Mutations in a minibinder against ThsB

The target was the Thoeris protein ThsB TIR-like domain-containing protein, from bacteria.

Target sequence: MGLLDFIFGAEKERRKRIFISFAIEDIEYRDYLVRQARKNNSPFDFIDMSAKKAWKQSEWKQKCRTKIKGCDGVIALISKRTYLASGARWEIKCALEEKIPTIGMQIKWNDKGAKPKELKNRKVIRWTWDNISNFIDKI

Starting binder: MKSIFEKMSAEQLLSFARAVLKDPEVASDMPGMMFDEFLAELAKKGGPEGAELVRELKRLSDEFYQ

Predicted starting complex, target first:
Amino acid sequence: MGLLDFIFGAEKERRKRIFISFAIEDIEYRDYLVRQARKNNSPFDFIDMSAKKAWKQSEWKQKCRTKIKGCDGVIALISKRTYLASGARWEIKCALEEKIPTIGMQIKWNDKGAKPKELKNRKVIRWTWDNISNFIDKI
Amino acid sequence: MKSIFEKMSAEQLLSFARAVLKDPEVASDMPGMMFDEFLAELAKKGGPEGAELVRELKRLSDEFYQ
Repeated sequence: MGLLDFIFGAEKERRKRIFISFAIEDIEYRDYLVRQARKNNSPFDFIDMSAKKAWKQSEWKQKCRTKIKGCDGVIALISKRTYLASGARWEIKCALEEKIPTIGMQIKWNDKGAKPKELKNRKVIRWTWDNISNFIDKI
Repeated sequence: MKSIFEKMSAEQLLSFARAVLKDPEVASDMPGMMFDEFLAELAKKGGPEGAELVRELKRLSDEFYQ
């Protein structure tokens, strides 16, 4: 029974893999999110991909696409910096191409940021555990 | 930083809430989840005035969301 419960947990709900796309300038907000998820013992893993060194761009994109394909969903952190963050925007584009569930999340309470073109037809949620959980539960 | 609101008195929470309602820049750079934690503590400790300020601050927050 314990082994079966563990196997079902691992396959079913145990650890959804959520790719976090963000502008490097927003790394402190990404770190806050990860720390809060650990504190709350959340049943999902956050996965990300920092901007790669330029001289390995094609390899970076290939590895990034493989990581995104292995994720159950993508959350894009939205701020004023997202518009100019070509790496983060490429990640969003990649997720949409791979048909991975993708949503934006406003990271500052008093700044809606600038929604990148790649998310034009997607919702941007408020940064609350209820909203994150609702997204995770639907994917 | 997230525990700072739990350590604040009702008077401190009410005072901060009134300041933010008057000038949102008082709480600039605050993560959305941290703002939610503030509202939760304000609702818990702030009595009837706190409840009203929570409603006003949520309405203000909606103007920065879309």

All structures and changes in binding described here were predicted, not measured.

The first variant changed the binder's Asp36 to Glu and Glu63 to Ala. Asp36, in helix 2, grazed the target's Trp127 and Thr128; Glu63, in helix 3, had no stable contact. The pair was predicted to bind better and became the incumbent. Glu36 packed against target Thr128, perhaps through its longer reach, though Ala63 may also have contributed from outside the interface.

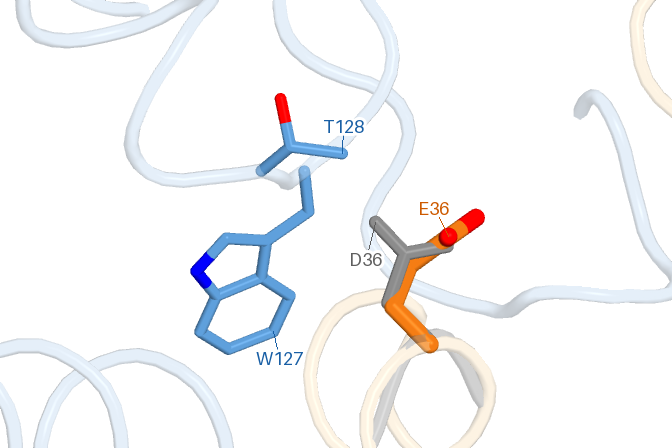
Asp36 to Glu beside target Trp127 and Thr128, with the old side chain gray, the new one orange and target residues blue. Throughout, dashed lines are the polar contacts of just the one model drawn; only those that persist from model to model count as bonds in the text.

Leu60, which lay against the target's Trp109 from helix 3, was mutated to Glu. Predicted binding was far worse. Glu60 still reached that tryptophan, but the binder's Ala27 and Phe64 stopped packing on it, suggesting that a charge disturbed the hydrophobic pocket around the ring.

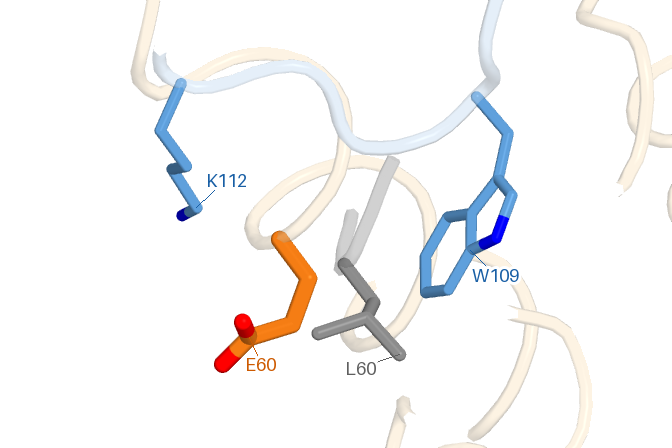
Leu60 to Glu, with target Trp109 and Lys112.

In helix 2, Phe35 to Trp was paired with Glu37 to Lys. Phe35 packed on target Trp109, and Glu37 brushed target Tyr32 and Gln36. This variant was predicted to bind worse. Trp35 kept its contact and Lys37 only skimmed Gln36, while binder Ser61 lost its hydrogen bond to target Arg126. Either the bulkier ring or the reversed charge could have been responsible.

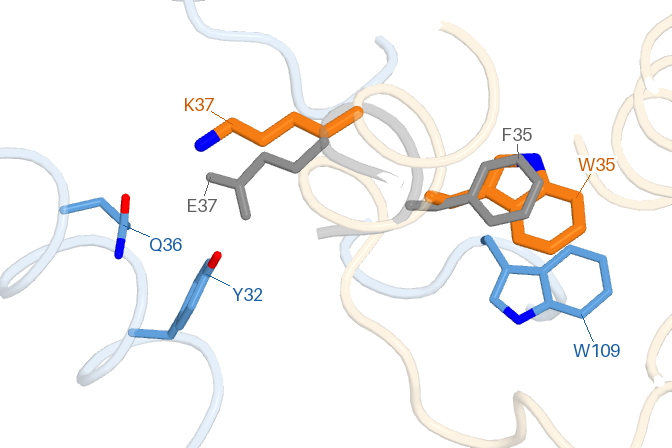
Glu37 to Lys and Phe35 to Trp, with target Tyr32, Gln36 and Trp109.

Pro31 to Phe altered a loop residue nestled against the target's Tyr29, Tyr32 and Trp127. The variant was predicted to bind far worse, and no reliable complex emerged. Proline's compact ring probably suited this aromatic cluster while also stiffening the loop.

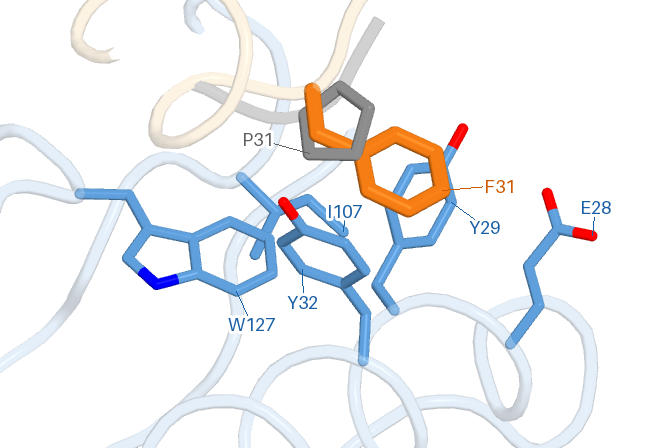
Pro31 to Phe, with target Tyr29, Tyr32 and Trp127.

Ile4 to Asp, near the N-terminus, and Gly46 to Leu, in helix 2, replaced residues with no lasting target contact. Predicted binding stayed about the same, so the incumbent stood. Both new side chains also remained clear of the interface.

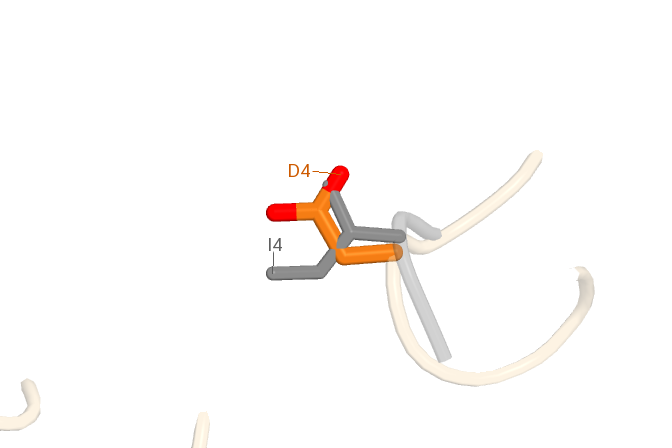
Ile4 to Asp, with no target residue near enough to draw.

Next came Pro31 to His, Glu37 to Asp and Phe64 to Trp. Pro31 sat in the target's aromatic cluster, Glu37 grazed target Tyr32 and Gln36, and Phe64 packed on target Trp109 and Asn110, with a backbone bond to Lys112. Together they were predicted to bind far worse. The placement was too uncertain to read, though losing the proline was a plausible cause.

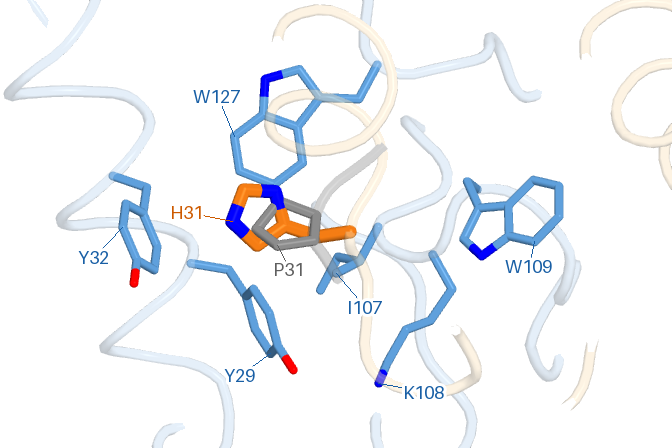
Pro31 to His, with target Tyr29, Tyr32 and Trp127.

Another variant combined Pro31 to Ile, at the aromatic cluster, with Phe35 to Met and Leu60 to Val, both against target Trp109. It too was predicted to bind far worse. Ile31 and Met35 kept their partners, but the shorter Val60 scarcely reached the tryptophan, and binder Asp29 lost its backbone bond to target Tyr29. Both hydrophobic patches may have loosened.

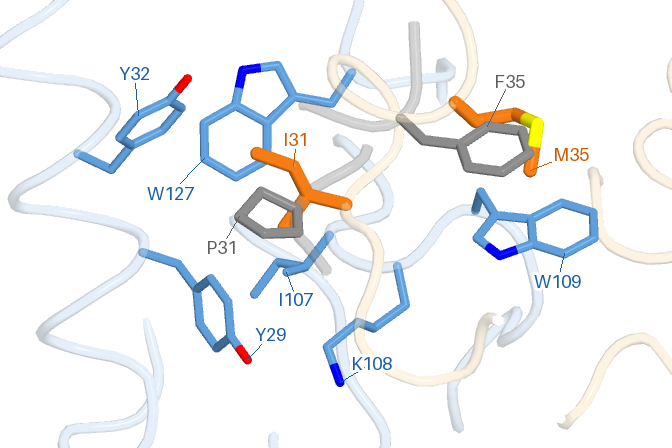
Pro31 to Ile and Phe35 to Met, with target Tyr29, Tyr32, Trp109 and Trp127.

Asp23, a loop residue without a steady target partner, was changed to Asn. This variant was predicted to bind better and took over as incumbent. Asn23 had no partner either, although binder Met1 now met target Asn40 and binder Tyr65 met target Asp111. Removing the charge may have settled the loop; the contacts gave no direct explanation.

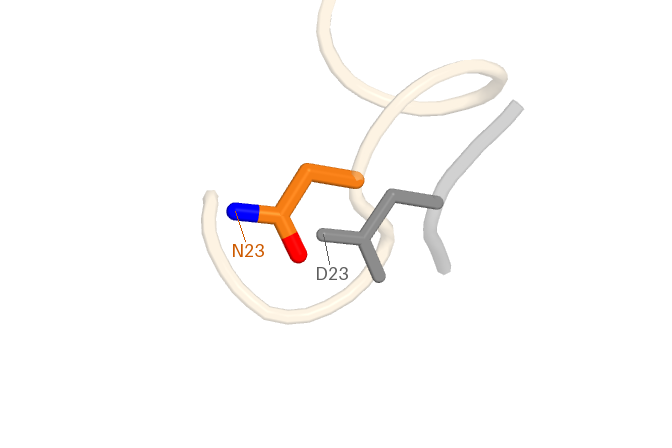
Asp23 to Asn, with no target residue close enough to show.

Gly32 to Phe was tried with Phe64 to Glu and Tyr65 to Gln. Gly32, opening helix 2, bonded backbone to backbone with target Ile107. Phe64 packed on target Trp109 and Asn110, and Tyr65 on Gln106, Asp111, Lys112 and Arg126. The prediction was for far worse binding. Phe32 kept the backbone bond and pressed against target Trp109, Arg126 and Trp127, but Glu64 and Gln65 merely brushed Lys112. Crowding and lost helix 3 packing were both possible causes.

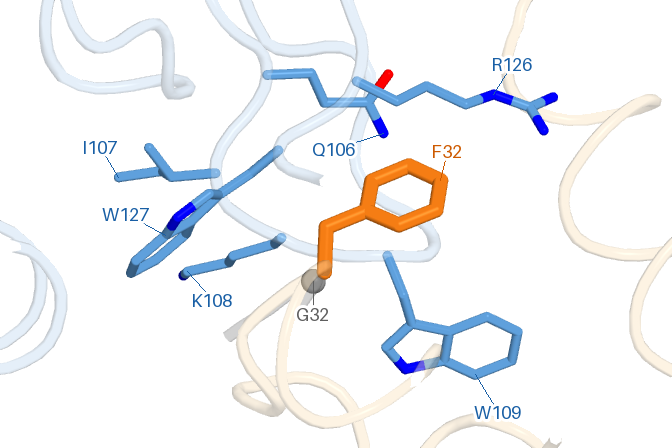
Gly32 to Phe, with target Ile107, Trp109, Arg126 and Trp127.

Ser28 to Asp accompanied Tyr65 to Asn. Ser28, in the loop, skimmed target Lys108, Trp109 and Asn110, while Tyr65 had the packing just described and a bond to the Lys108 backbone. Binding was predicted to be far worse. Asp28 hydrogen-bonded to target Asn110, and Asn65 to Gln106 and the Trp109 backbone, but binder Met33 and Glu37 lost their contacts with target Gln36. The new bonds may have come at the expense of helix 2's fit.

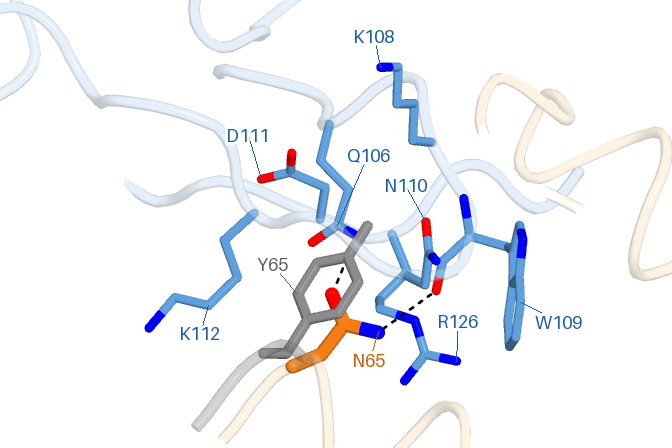
Tyr65 to Asn, with target Gln106, Trp109 and Lys112.

Ala27 to Pro, in the loop, and Ser61 to Leu, in helix 3, changed residues that both packed on and hydrogen-bonded to target Trp109; Ser61 also bonded to target Arg126. The result was predicted to bind far worse. Pro27 slipped away from the tryptophan, and Leu61 packed without bonding. Proline lacks a backbone NH and leucine a polar group, which could explain the losses.

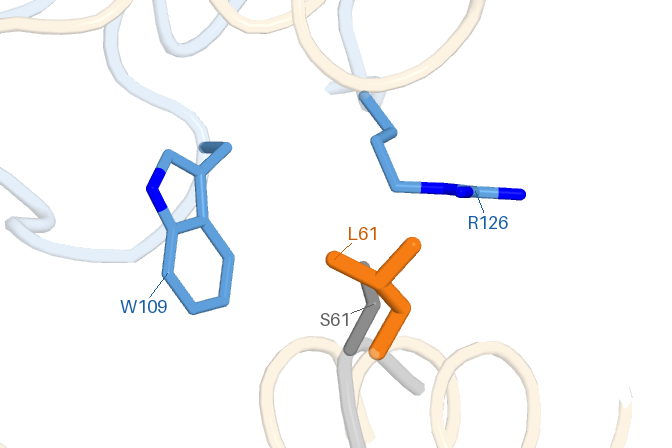
Ser61 to Leu, with target Trp109 and Arg126 and the old binder overlaid on the new pose.

Val20 to Ala, in helix 1, and Phe35 to Leu trimmed side chains resting on target Trp109. Predicted binding was far worse, with no dependable pose. The smaller residues probably left the pocket underfilled.

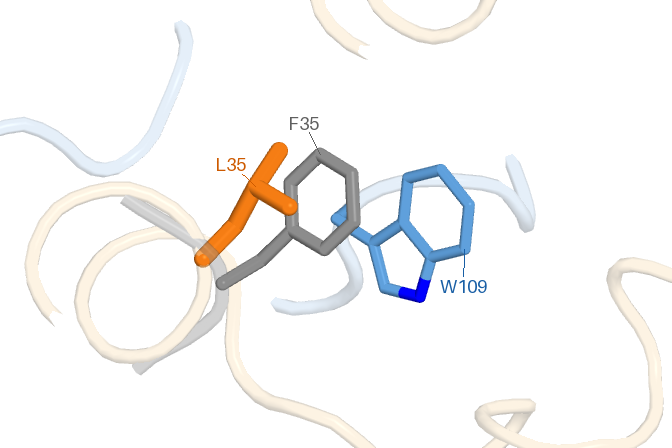
Phe35 to Leu, with target Trp109.

Ala27 to Met, Pro31 to Tyr and Glu37 to Phe followed. Ala27 held target Trp109, Pro31 met the aromatic cluster, and Glu37 by now hydrogen-bonded to target Tyr32 and Gln36. This combination was predicted to bind far worse and could not be placed with confidence. A large ring at position 31 had been enough to do that before, so little could be learned about the other mutations.

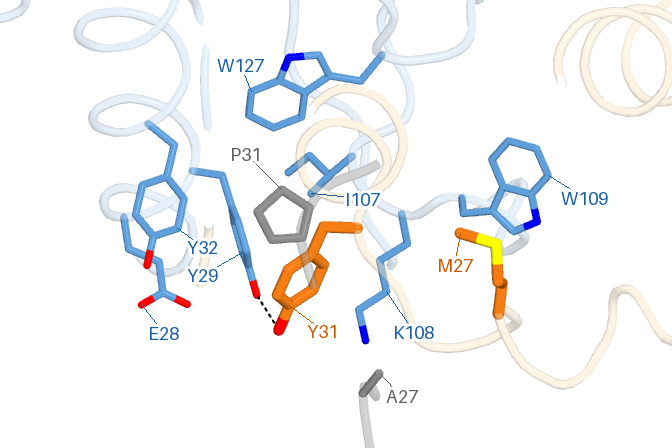
Pro31 to Tyr and Ala27 to Met, with target Tyr29, Tyr32, Trp109 and Trp127.

Gly32 to Gln, Glu37 to Arg and Ala63 to Glu were made together. Gly32 bonded to the target's Ile107 backbone, Glu37 to its Tyr32 and Gln36, and Ala63 to nothing. The variant was predicted to bind far worse. Gln32 kept its bond and wedged against target Trp109, Arg126 and Trp127, Arg37 lost the glutamate's bonds, and Glu63 made no stable contact. Crowding or the charge changes might have been to blame.

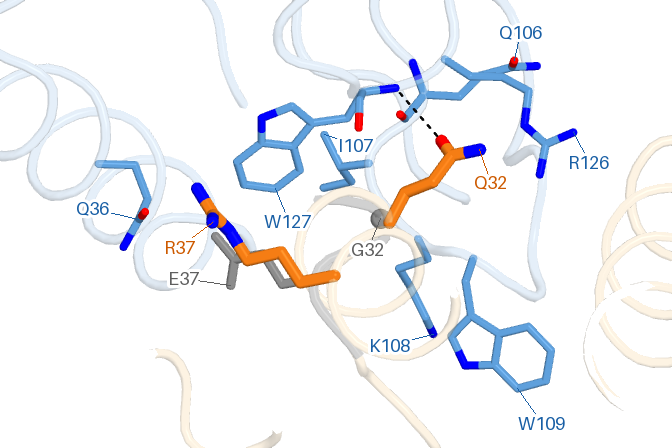
Gly32 to Gln and Glu37 to Arg, with target Gln36, Ile107, Trp109, Arg126 and Trp127.

Helix 3 then received Ser61 to Gln, Phe64 to Leu and Tyr65 to Asn. Ser61 bonded to target Trp109 and Arg126, Phe64 packed on Trp109 and Asn110, and Tyr65 lay across Gln106, Asp111, Lys112 and Arg126. These mutations were predicted to improve binding and entered the incumbent. Gln61 kept the serine's bonds and added packing on Arg126, while Leu64 preserved the hydrophobic contact. Asn65 bonded to target Gln106 and the backbones of Trp109, Asp111 and Lys112. Since Asn65 had fared badly alongside Asp28, any benefit from it seemed to depend on context.

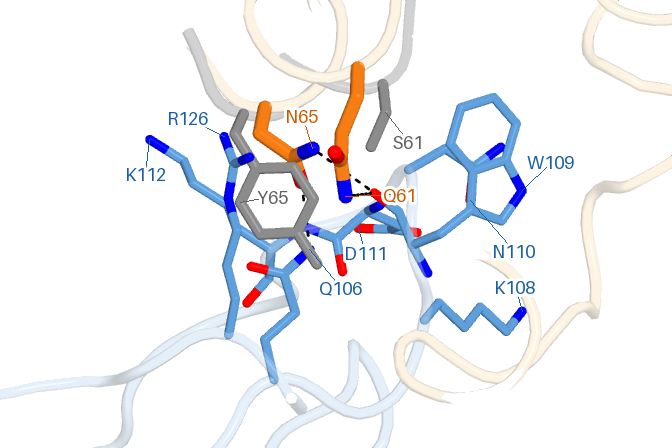
Tyr65 to Asn and Ser61 to Gln, with target Gln106, Trp109, Asp111, Lys112 and Arg126.

Ile4 to Asp and Gly46 to Leu returned with Lys58 to Arg, in helix 3; none of the old residues touched the target consistently. Predicted binding was essentially unchanged, and the incumbent stayed. Asp4 and Leu46 again made no contact, and Arg58 approached the like-charged target Arg126 at no evident cost.

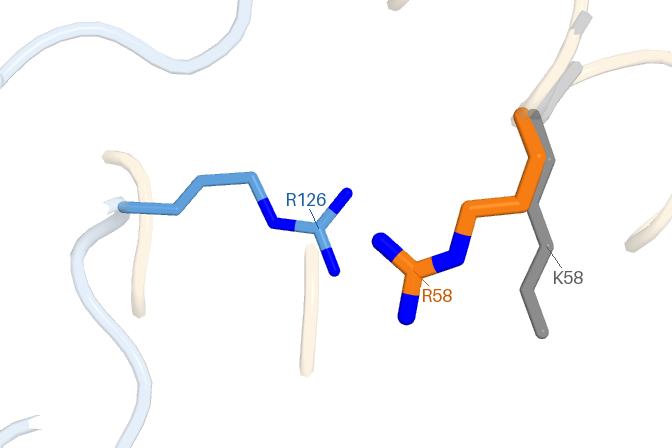
Lys58 to Arg, with target Arg126.

Asp29 to Tyr joined Pro31 to Tyr and Gly32 to Glu. Asp29, in the loop, formed a salt bridge with target Lys108 and a backbone bond with target Tyr29; Pro31 met the aromatic cluster, and Gly32 bonded to target Ile107. The variant was predicted to bind far worse and gave no trustworthy pose. Added bulk and the missing salt bridge probably disrupted this closely fitted stretch.

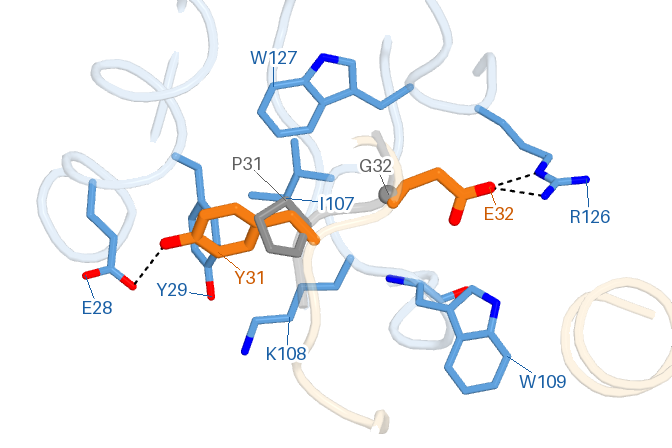
Pro31 to Tyr and Gly32 to Glu, with target Tyr29, Ile107, Lys108 and Trp127.

The best design carried Asp23 to Asn, Asp36 to Glu, Ser61 to Gln, Glu63 to Ala, Phe64 to Leu and Tyr65 to Asn. It was predicted to bind far better than the starting binder, with a confidently modelled interface.

Final binder: MKSIFEKMSAEQLLSFARAVLKNPEVASDMPGMMFEEFLAELAKKGGPEGAELVRELKRLQDALNQ

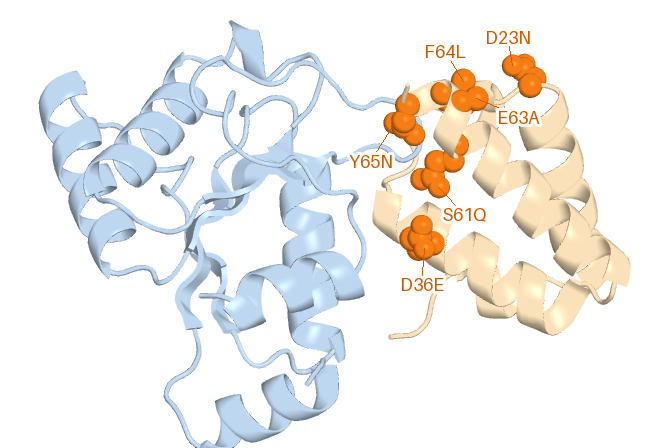
The final complex, with the target pale blue, the binder pale orange and side chains that differ from the start as orange spheres.

The predictions favored a snug hydrophobic pocket for the target's Trp109, built from binder Val20, Pro24, Ala27, Met30, Phe35, Leu60 and Leu64. At the target's Tyr29, Tyr32 and Trp127 they favored Pro31, with Met33 packing alongside and glycine at position 32 beside the target's Ile107 backbone.

Around these patches, the favored design placed acidic binder residues: Asp29 against target Lys108, Asp62 against Arg126, Glu36 against Thr128, and Glu37 against Tyr32 and Gln36. Neutral hydrogen-bonding side chains at binder positions 61 and 65, with Leu64 between them, suited the target loop around Trp109.

The predictions argued most directly against replacing Pro31 or putting a charge at position 60. Shrinking the pocket residues at 20, 35 and 60, adding a side chain at 32 and making 37 basic also looked unfavorable, though each was tried only alongside other mutations.